# Antibody replacements against a bacterial glycosyltransferase subfamily 4-like protein

The target was a bacterial glycosyltransferase subfamily 4-like N-terminal domain-containing protein.

Target sequence: MNVGIDISQVVYEGTGVGRYVREMVKQIIQLDTNNTYVLFGSSLRQRNKLETFCDEVKNSNPSVKTVIISLPPTILDWLWNILHIIPIPWFTGPLDVFWSSDWTQPPLGKGVRGITTIHDVSFLHYPESFDKTIISVQNHRLKWAKRECQHFLCDSEATKRDAEKLLHIDPSRLSVIYPGYSSALNT

Starting antibody Fv, numbered sequentially along each chain: VH: EVKLVESGGGLVQPGGSRKLSCAASGFTFGEYIMAWVRQAPGKGPEWVAFILPFINISYYADTVTGRFTISRENAKNTLYLEMSSLRSEDTAMYYCARIEGDEELLGGMRYWGQGTSVTVSS VL: DVVMTQTPLSLPVSLGDQASISCRSSQSFDDPDDLLYIHWYLQKPGQSPKLLIYKLSNRLSGVPDRFSGSGSGTDFTLKISRVEAEDLGVYFCSQAAKHPITFGGGTKLEIK

All structures, and all verdicts on whether a replacement strengthened, weakened or maintained binding, were computed rather than measured.

## Round 1: heavy-chain E103S

Heavy-chain Glu103, in CDR-H3, formed a hydrogen bond with target Thr133. Shortening it to serine was expected to leave affinity about the same. Ser103 found no lasting partner, which suggested that the bond contributed little. The starting design remained the running best.

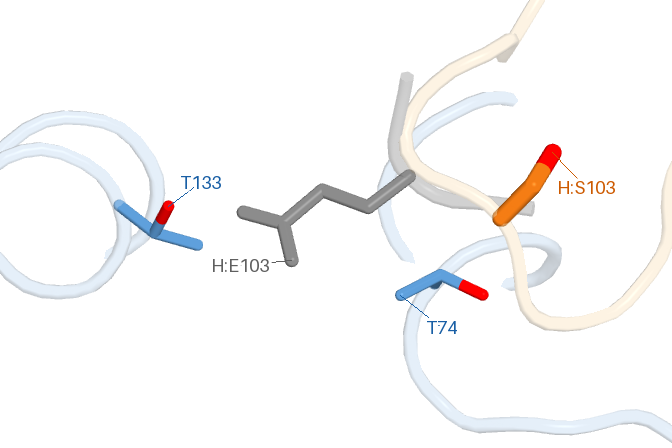
Heavy-chain E103S near target Thr74 and Thr133, with the old side chain gray, the new one orange and target residues blue. Dashes in these pictures mark polar contacts in a single prediction; only those that persist from model to model count as bonds in the text.

## Round 2: heavy-chain L105K/G108A

Neither Leu105 nor Gly108 of CDR-H3 made consistent contact with the target. Predicted affinity hardly moved with the pair replaced. The lysine and alanine also stayed out of contact, so the added charge and methyl group apparently had nothing to engage. Neither was kept.

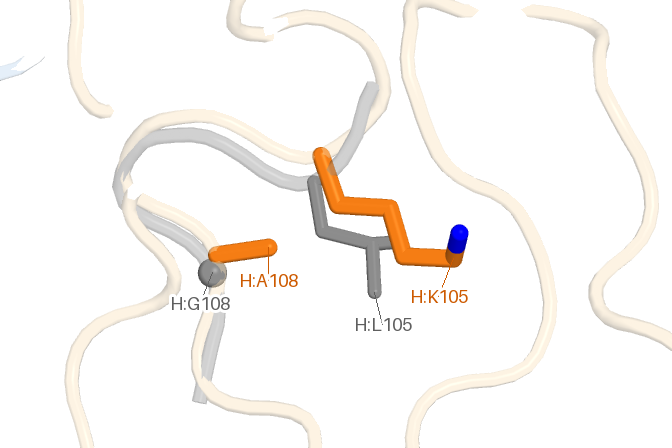
Heavy-chain L105K/G108A, with no target residue close enough to be drawn.

## Round 3: heavy-chain E103L

This round swapped heavy-chain Glu103, the hydrogen-bond partner of target Thr133, for a hydrophobic residue. No real change in affinity was expected. Leu103 rested against target Thr74 and Thr133, while light-chain Asp30 and Asp34 gained salt bridges and Asp33 and Tyr37 lost contacts. With acidic, small polar and hydrophobic residues faring alike, position 103 looked permissive. Glutamate stayed.

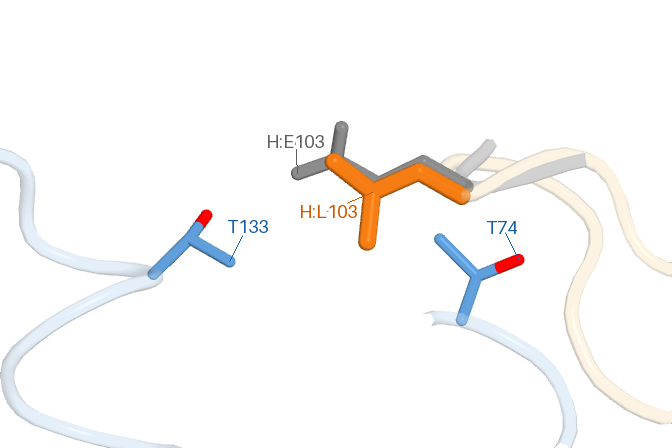
Heavy-chain E103L beside target Thr74 and Thr133.

## Round 4: heavy-chain S58F

Heavy-chain Ser58, in CDR-H2, only grazed target Trp90. Phenylalanine here was expected to preserve affinity, and it was not adopted. The ring came no closer to real packing than the serine had, probably because this position was poorly placed to reach the tryptophan.

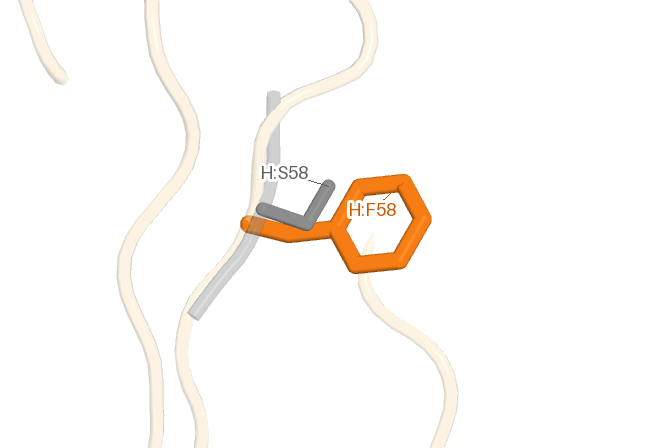
Heavy-chain S58F, with no target residue near enough to appear.

## Round 5: heavy-chain G101F

Heavy-chain Gly101, in CDR-H3, made a backbone hydrogen bond with target Thr74. Phenylalanine was expected to enhance affinity, and G101F became part of the running best.

The bond survived, and the new ring lay against Ile75 and Trp78 on a target helix. Covering hydrophobic surface that glycine could not reach was the likely benefit. It apparently outweighed losses elsewhere, including the bond from heavy-chain Glu103 to target Thr133.

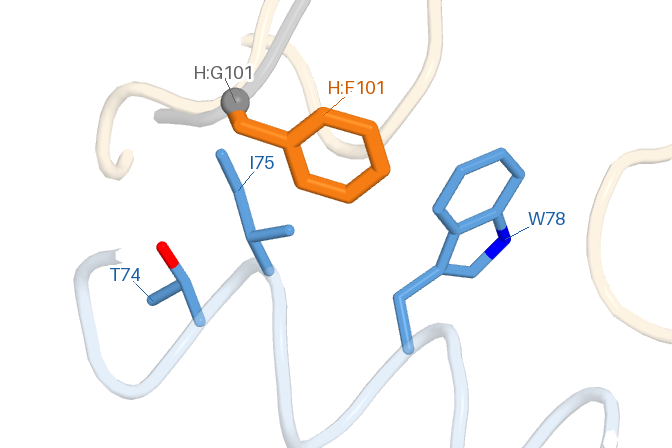
Heavy-chain G101F with target Thr74, Ile75 and Trp78.

## Round 6: light-chain D34E

In the running best, light-chain Asp34 of CDR-L1 was hydrogen-bonded to target His140. Lengthening it to glutamate made little difference to expected affinity. Glu34 merely brushed the histidine, while neighbouring Asp33 moved against it. This acidic loop seemed able to trade contacts at little cost, and aspartate was retained.

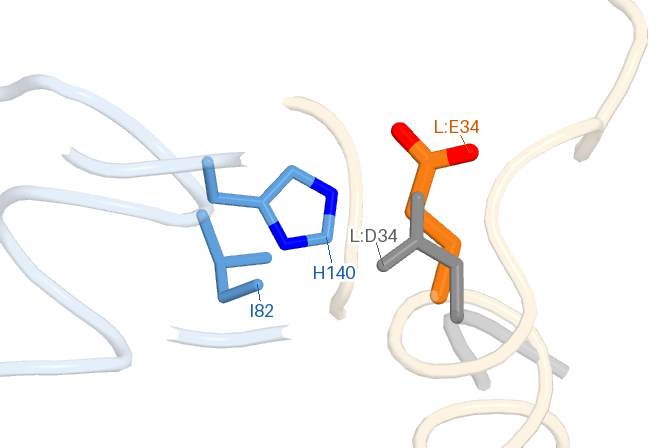
Light-chain D34E near target Ile82 and His140.

## Round 7: heavy-chain I55Y

Heavy-chain Ile55, in CDR-H2, leaned on target Phe91. Tyrosine was expected to reduce affinity and was set aside. Its ring left Phe91 for Val67 and Ile69 on a target strand, while heavy-chain Leu52 lost target Leu79 and heavy-chain Tyr59 lost target Ile86. The rigid ring may have bought its new contacts by unsettling the rest of the loop.

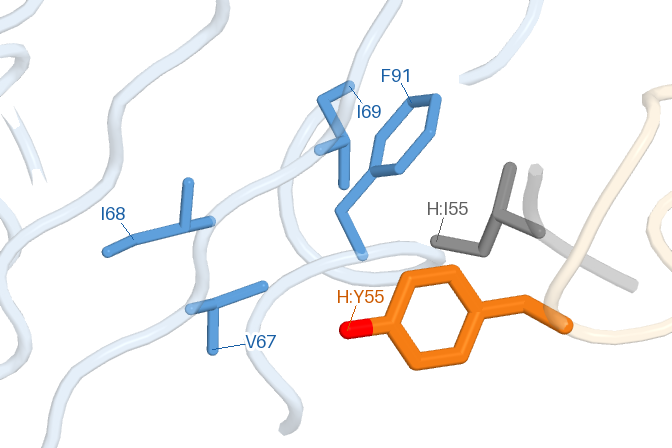
Heavy-chain I55Y among target Val67, Ile68, Ile69 and Phe91.

## Round 8: heavy-chain F101S and light-chain H99F

Heavy-chain Phe101 covered target Ile75 and Trp78, with its backbone bonded to target Thr74. Light-chain His99, in CDR-L3, sat against target Leu83 and Ile85. Together, the replacements were expected to reduce affinity, so both were dropped.

Ser101 kept the bond and the Ile75 contact but no longer reached Trp78, whereas Phe99 had the same partners as histidine. Losing the ring at 101 was the more plausible cause, although the pairing left that unproven.

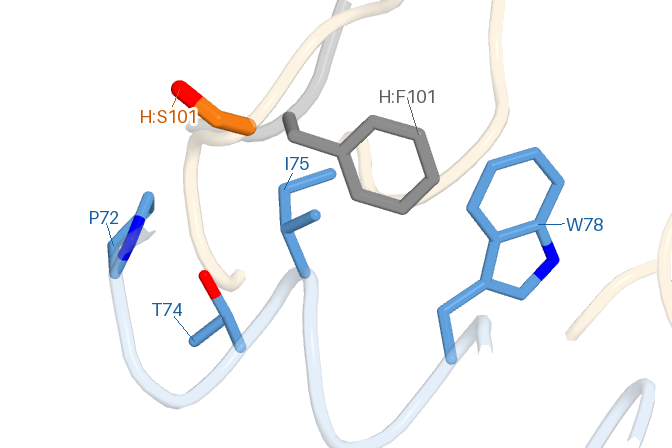
Heavy-chain F101S with target Pro72, Thr74, Ile75 and Trp78.

## Round 9: heavy-chain Y59F

Heavy-chain Tyr59, in CDR-H2, nestled against target Ile85, Ile86 and Trp90. Removing its hydroxyl lowered the predicted affinity, and tyrosine stayed. Phe59 touched exactly the same residues, so the contacts did not explain the result.

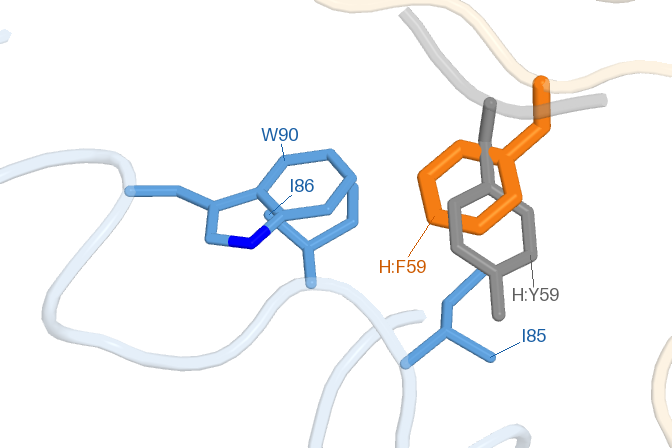
Heavy-chain Y59F against target Ile85, Ile86 and Trp90.

## Round 10: heavy-chain L52P/F101P

Heavy-chain Leu52, in CDR-H2, contacted target Leu79 and Phe91, while heavy-chain Phe101 engaged target Thr74, Ile75 and Trp78. The double proline replacement was expected to reduce affinity sharply and was discarded.

Pro52 only skimmed target Ile86, and Pro101 lost Trp78 while holding its other partners. Heavy-chain Ile57 also came away from target Ile86 and Phe91. Smaller side chains and constrained backbones probably spoiled the hydrophobic fit, though the cost could not be divided between the prolines.

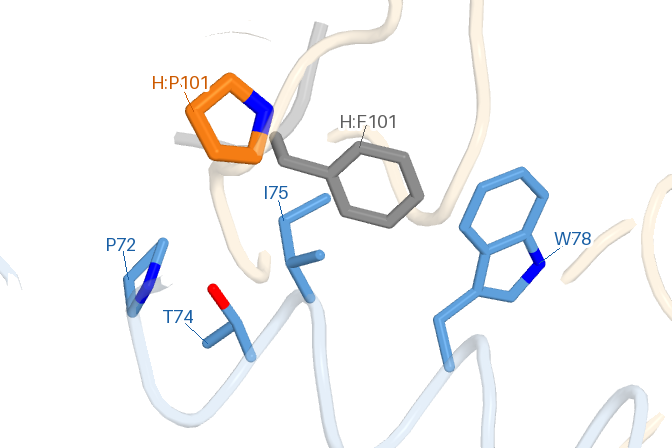
Heavy-chain F101P with target Pro72, Thr74, Ile75 and Trp78.

## Round 11: heavy-chain F50Y

Heavy-chain Phe50, at the start of CDR-H2, lay against target Leu79, Ile85 and Ile86. Adding a hydroxyl was expected to reduce affinity, leaving the running best unchanged. Tyr50 gave up those partners and contacted target Trp78 instead. A polar tip was probably hard to accommodate among these aliphatic side chains.

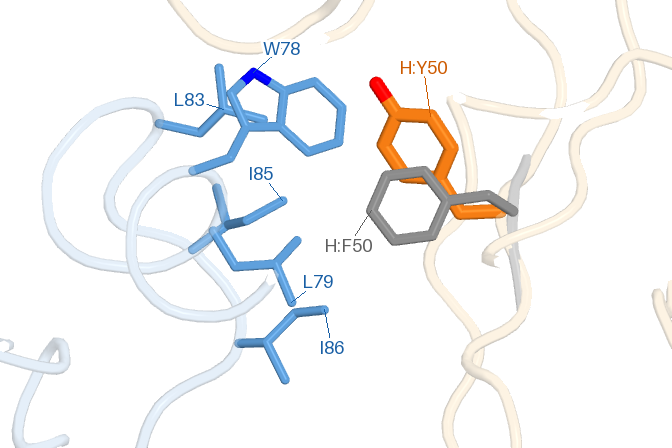
Heavy-chain F50Y among target Trp78, Leu79, Leu83, Ile85 and Ile86.

## Round 12: heavy-chain F50L and light-chain Y37L

Leucine replaced both heavy-chain Phe50, which touched target Leu79, Ile85 and Ile86, and light-chain Tyr37 of CDR-L1, which touched target Trp78 and Ile82. Affinity was expected to hold roughly steady, and the pair was not carried forward.

Leu50 made only glancing contact with Ile86, and Leu37 kept just Ile82. However, heavy-chain Phe101 gained target Leu44, and heavy-chain Leu106 gained target Thr74 and Trp78. This extra CDR-H3 packing may have compensated for the missing rings.

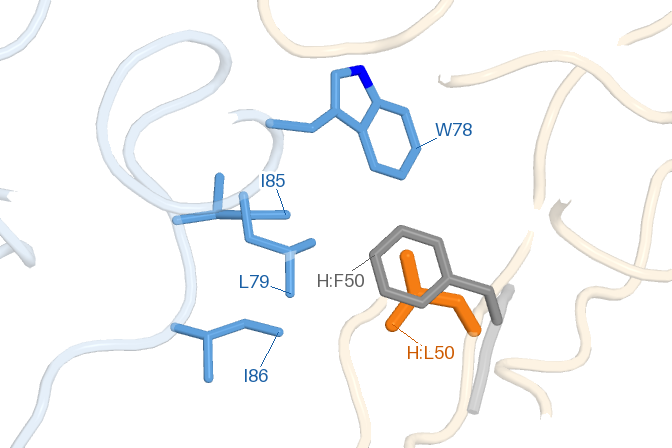
Heavy-chain F50L near target Trp78, Leu79, Ile85 and Ile86.

## Round 13: heavy-chain F50V

Next, valine alone replaced heavy-chain Phe50 beside target Leu79, Ile85 and Ile86. Expected affinity fell, so phenylalanine remained. Val50 had no persistent target contact, and heavy-chain Leu52 lost target Leu79. Taken with the tyrosine and leucine variants, this suggested a need for a nonpolar side chain longer than valine.

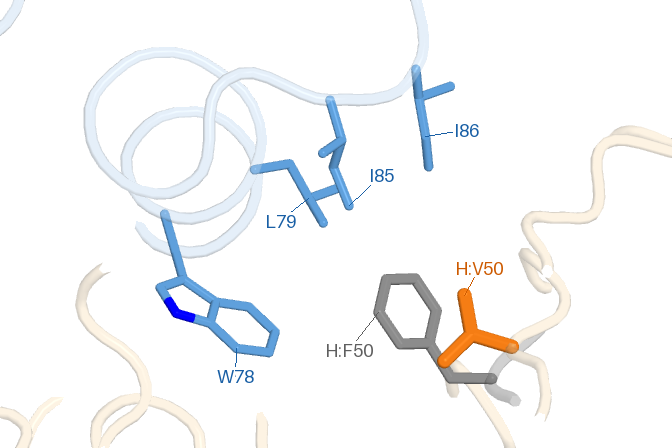
Heavy-chain F50V near target Trp78, Leu79, Ile85 and Ile86.

## Round 14: light-chain L36R

Light-chain Leu36, in CDR-L1, had no regular partner on the target. Arginine was expected to enhance affinity, and L36R joined G101F in the running best.

Arg36 formed a salt bridge with target Asp77, next to Trp78, and the other contacts were undisturbed. Its length and positive charge likely turned an idle position into a useful one at no cost in packing.

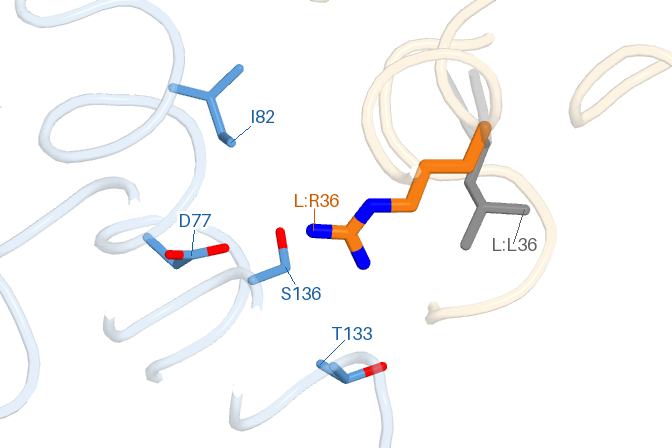
Light-chain L36R with target Asp77, Ile82, Thr133 and Ser136.

## Round 15: heavy-chain I57W

Heavy-chain Ile57, in CDR-H2, fitted against target Ile86, Trp90 and Phe91. A large drop in affinity was predicted for tryptophan, which was not kept. Trp57 retained only Trp90 as a partner. The broad, flat indole presumably could not enter the space that suited a compact, branched side chain.

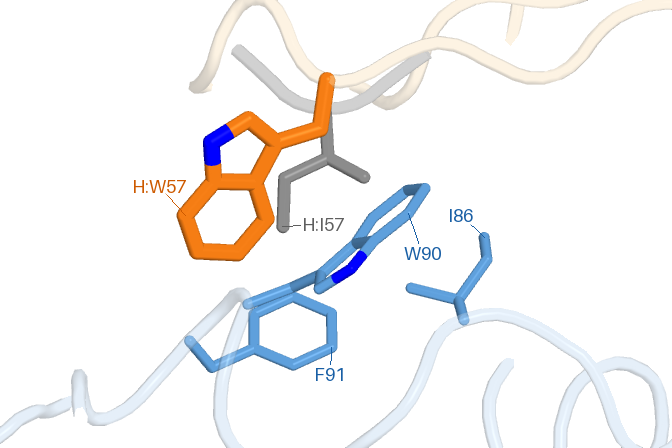
Heavy-chain I57W beside target Ile86, Trp90 and Phe91.

## Round 16: heavy-chain I55R and light-chain A96I

Heavy-chain Ile55 rested on target Phe91, and light-chain Ala96, in CDR-L3, made a backbone hydrogen bond with target Trp78. The combination was expected to enhance affinity, and both replacements entered the running best.

Arg55 hydrogen-bonded to the backbone of Phe91, staying with the residue that tyrosine had abandoned. Ile96 kept its backbone bond and added packing against Trp78. Elsewhere, heavy-chain Glu31 gained a salt bridge with target Arg45, while light-chain Ile101 lost Trp78. Either replacement could have supplied the gain, since neither was tried alone.

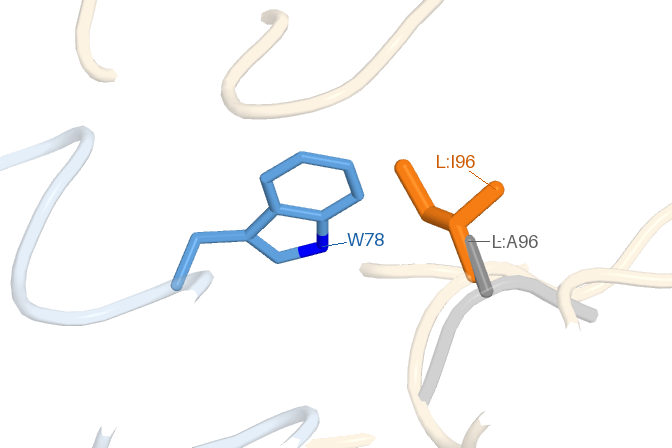
Light-chain A96I against target Trp78.

## Round 17: light-chain Y37E

Light-chain Tyr37 lay across target Trp78 and Ile82. Glutamate was expected to reduce affinity, so tyrosine was retained. Glu37 made no stable contact, and light-chain Asp30 and Asp31 rearranged their contacts. A carboxylate likely suited this hydrophobic spot poorly and may have been repelled by nearby target Asp77. Leucine, tolerated in round 12, had at least held on to Ile82.

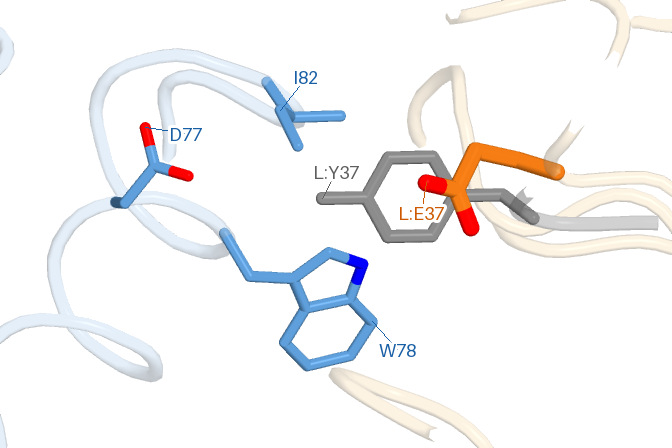
Light-chain Y37E near target Asp77, Trp78 and Ile82.

## The final design

The best design overall came from round 16 and carried heavy-chain I55R/G101F and light-chain L36R/A96I. It was expected to have much higher affinity than the starting antibody, and its interface was predicted with confidence.

Final sequence: VH: EVKLVESGGGLVQPGGSRKLSCAASGFTFGEYIMAWVRQAPGKGPEWVAFILPFRNISYYADTVTGRFTISRENAKNTLYLEMSSLRSEDTAMYYCARIEFDEELLGGMRYWGQGTSVTVSS VL: DVVMTQTPLSLPVSLGDQASISCRSSQSFDDPDDLRYIHWYLQKPGQSPKLLIYKLSNRLSGVPDRFSGSGSGTDFTLKISRVEAEDLGVYFCSQIAKHPITFGGGTKLEIK

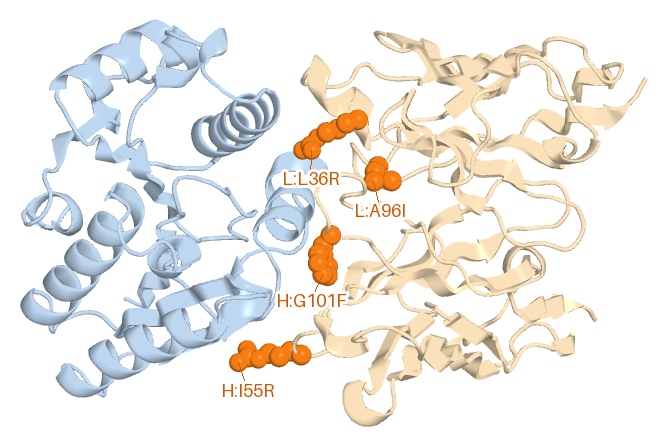
The whole final complex, with the target pale blue, the antibody pale orange and the side chains that differ from the start as orange spheres.

## What the predictions favored for this target

The predictions favored hydrophobic cover for the target helix bearing Ile75 and Trp78. In the final model, heavy-chain Ile99 and Leu106 and light-chain Tyr37 and Ile96 surrounded Trp78. Phenylalanine was preferred to glycine at heavy-chain 101, where it ended up against target Leu44, Pro72 and Ile75, with its backbone still bonded to target Thr74.

The patch around target Ile85, Ile86, Trp90 and Phe91 called for closely matched shapes. The favored heavy-chain residues were a sizeable nonpolar one at 50, leucine at 52, compact isoleucine at 57 and tyrosine at 59.

Polar groups looked useful where they had a definite partner. Light-chain Arg36 opposite target Asp77 was the clearest case. Heavy-chain Arg55 reached the target Phe91 backbone, although its benefit was inseparable from that of light-chain Ile96. Heavy-chain 58, 103, 105 and 108 and light-chain 34 tolerated the replacements tried but offered no predicted gain.

The predictions argued against tyrosine or valine at heavy-chain 50, tyrosine at 55, tryptophan at 57 and phenylalanine at 59. They also disfavored the pairs that shrank heavy-chain Phe101, especially the double proline, and a negative charge at light-chain 37, against the target's hydrophobic Trp78 and Ile82.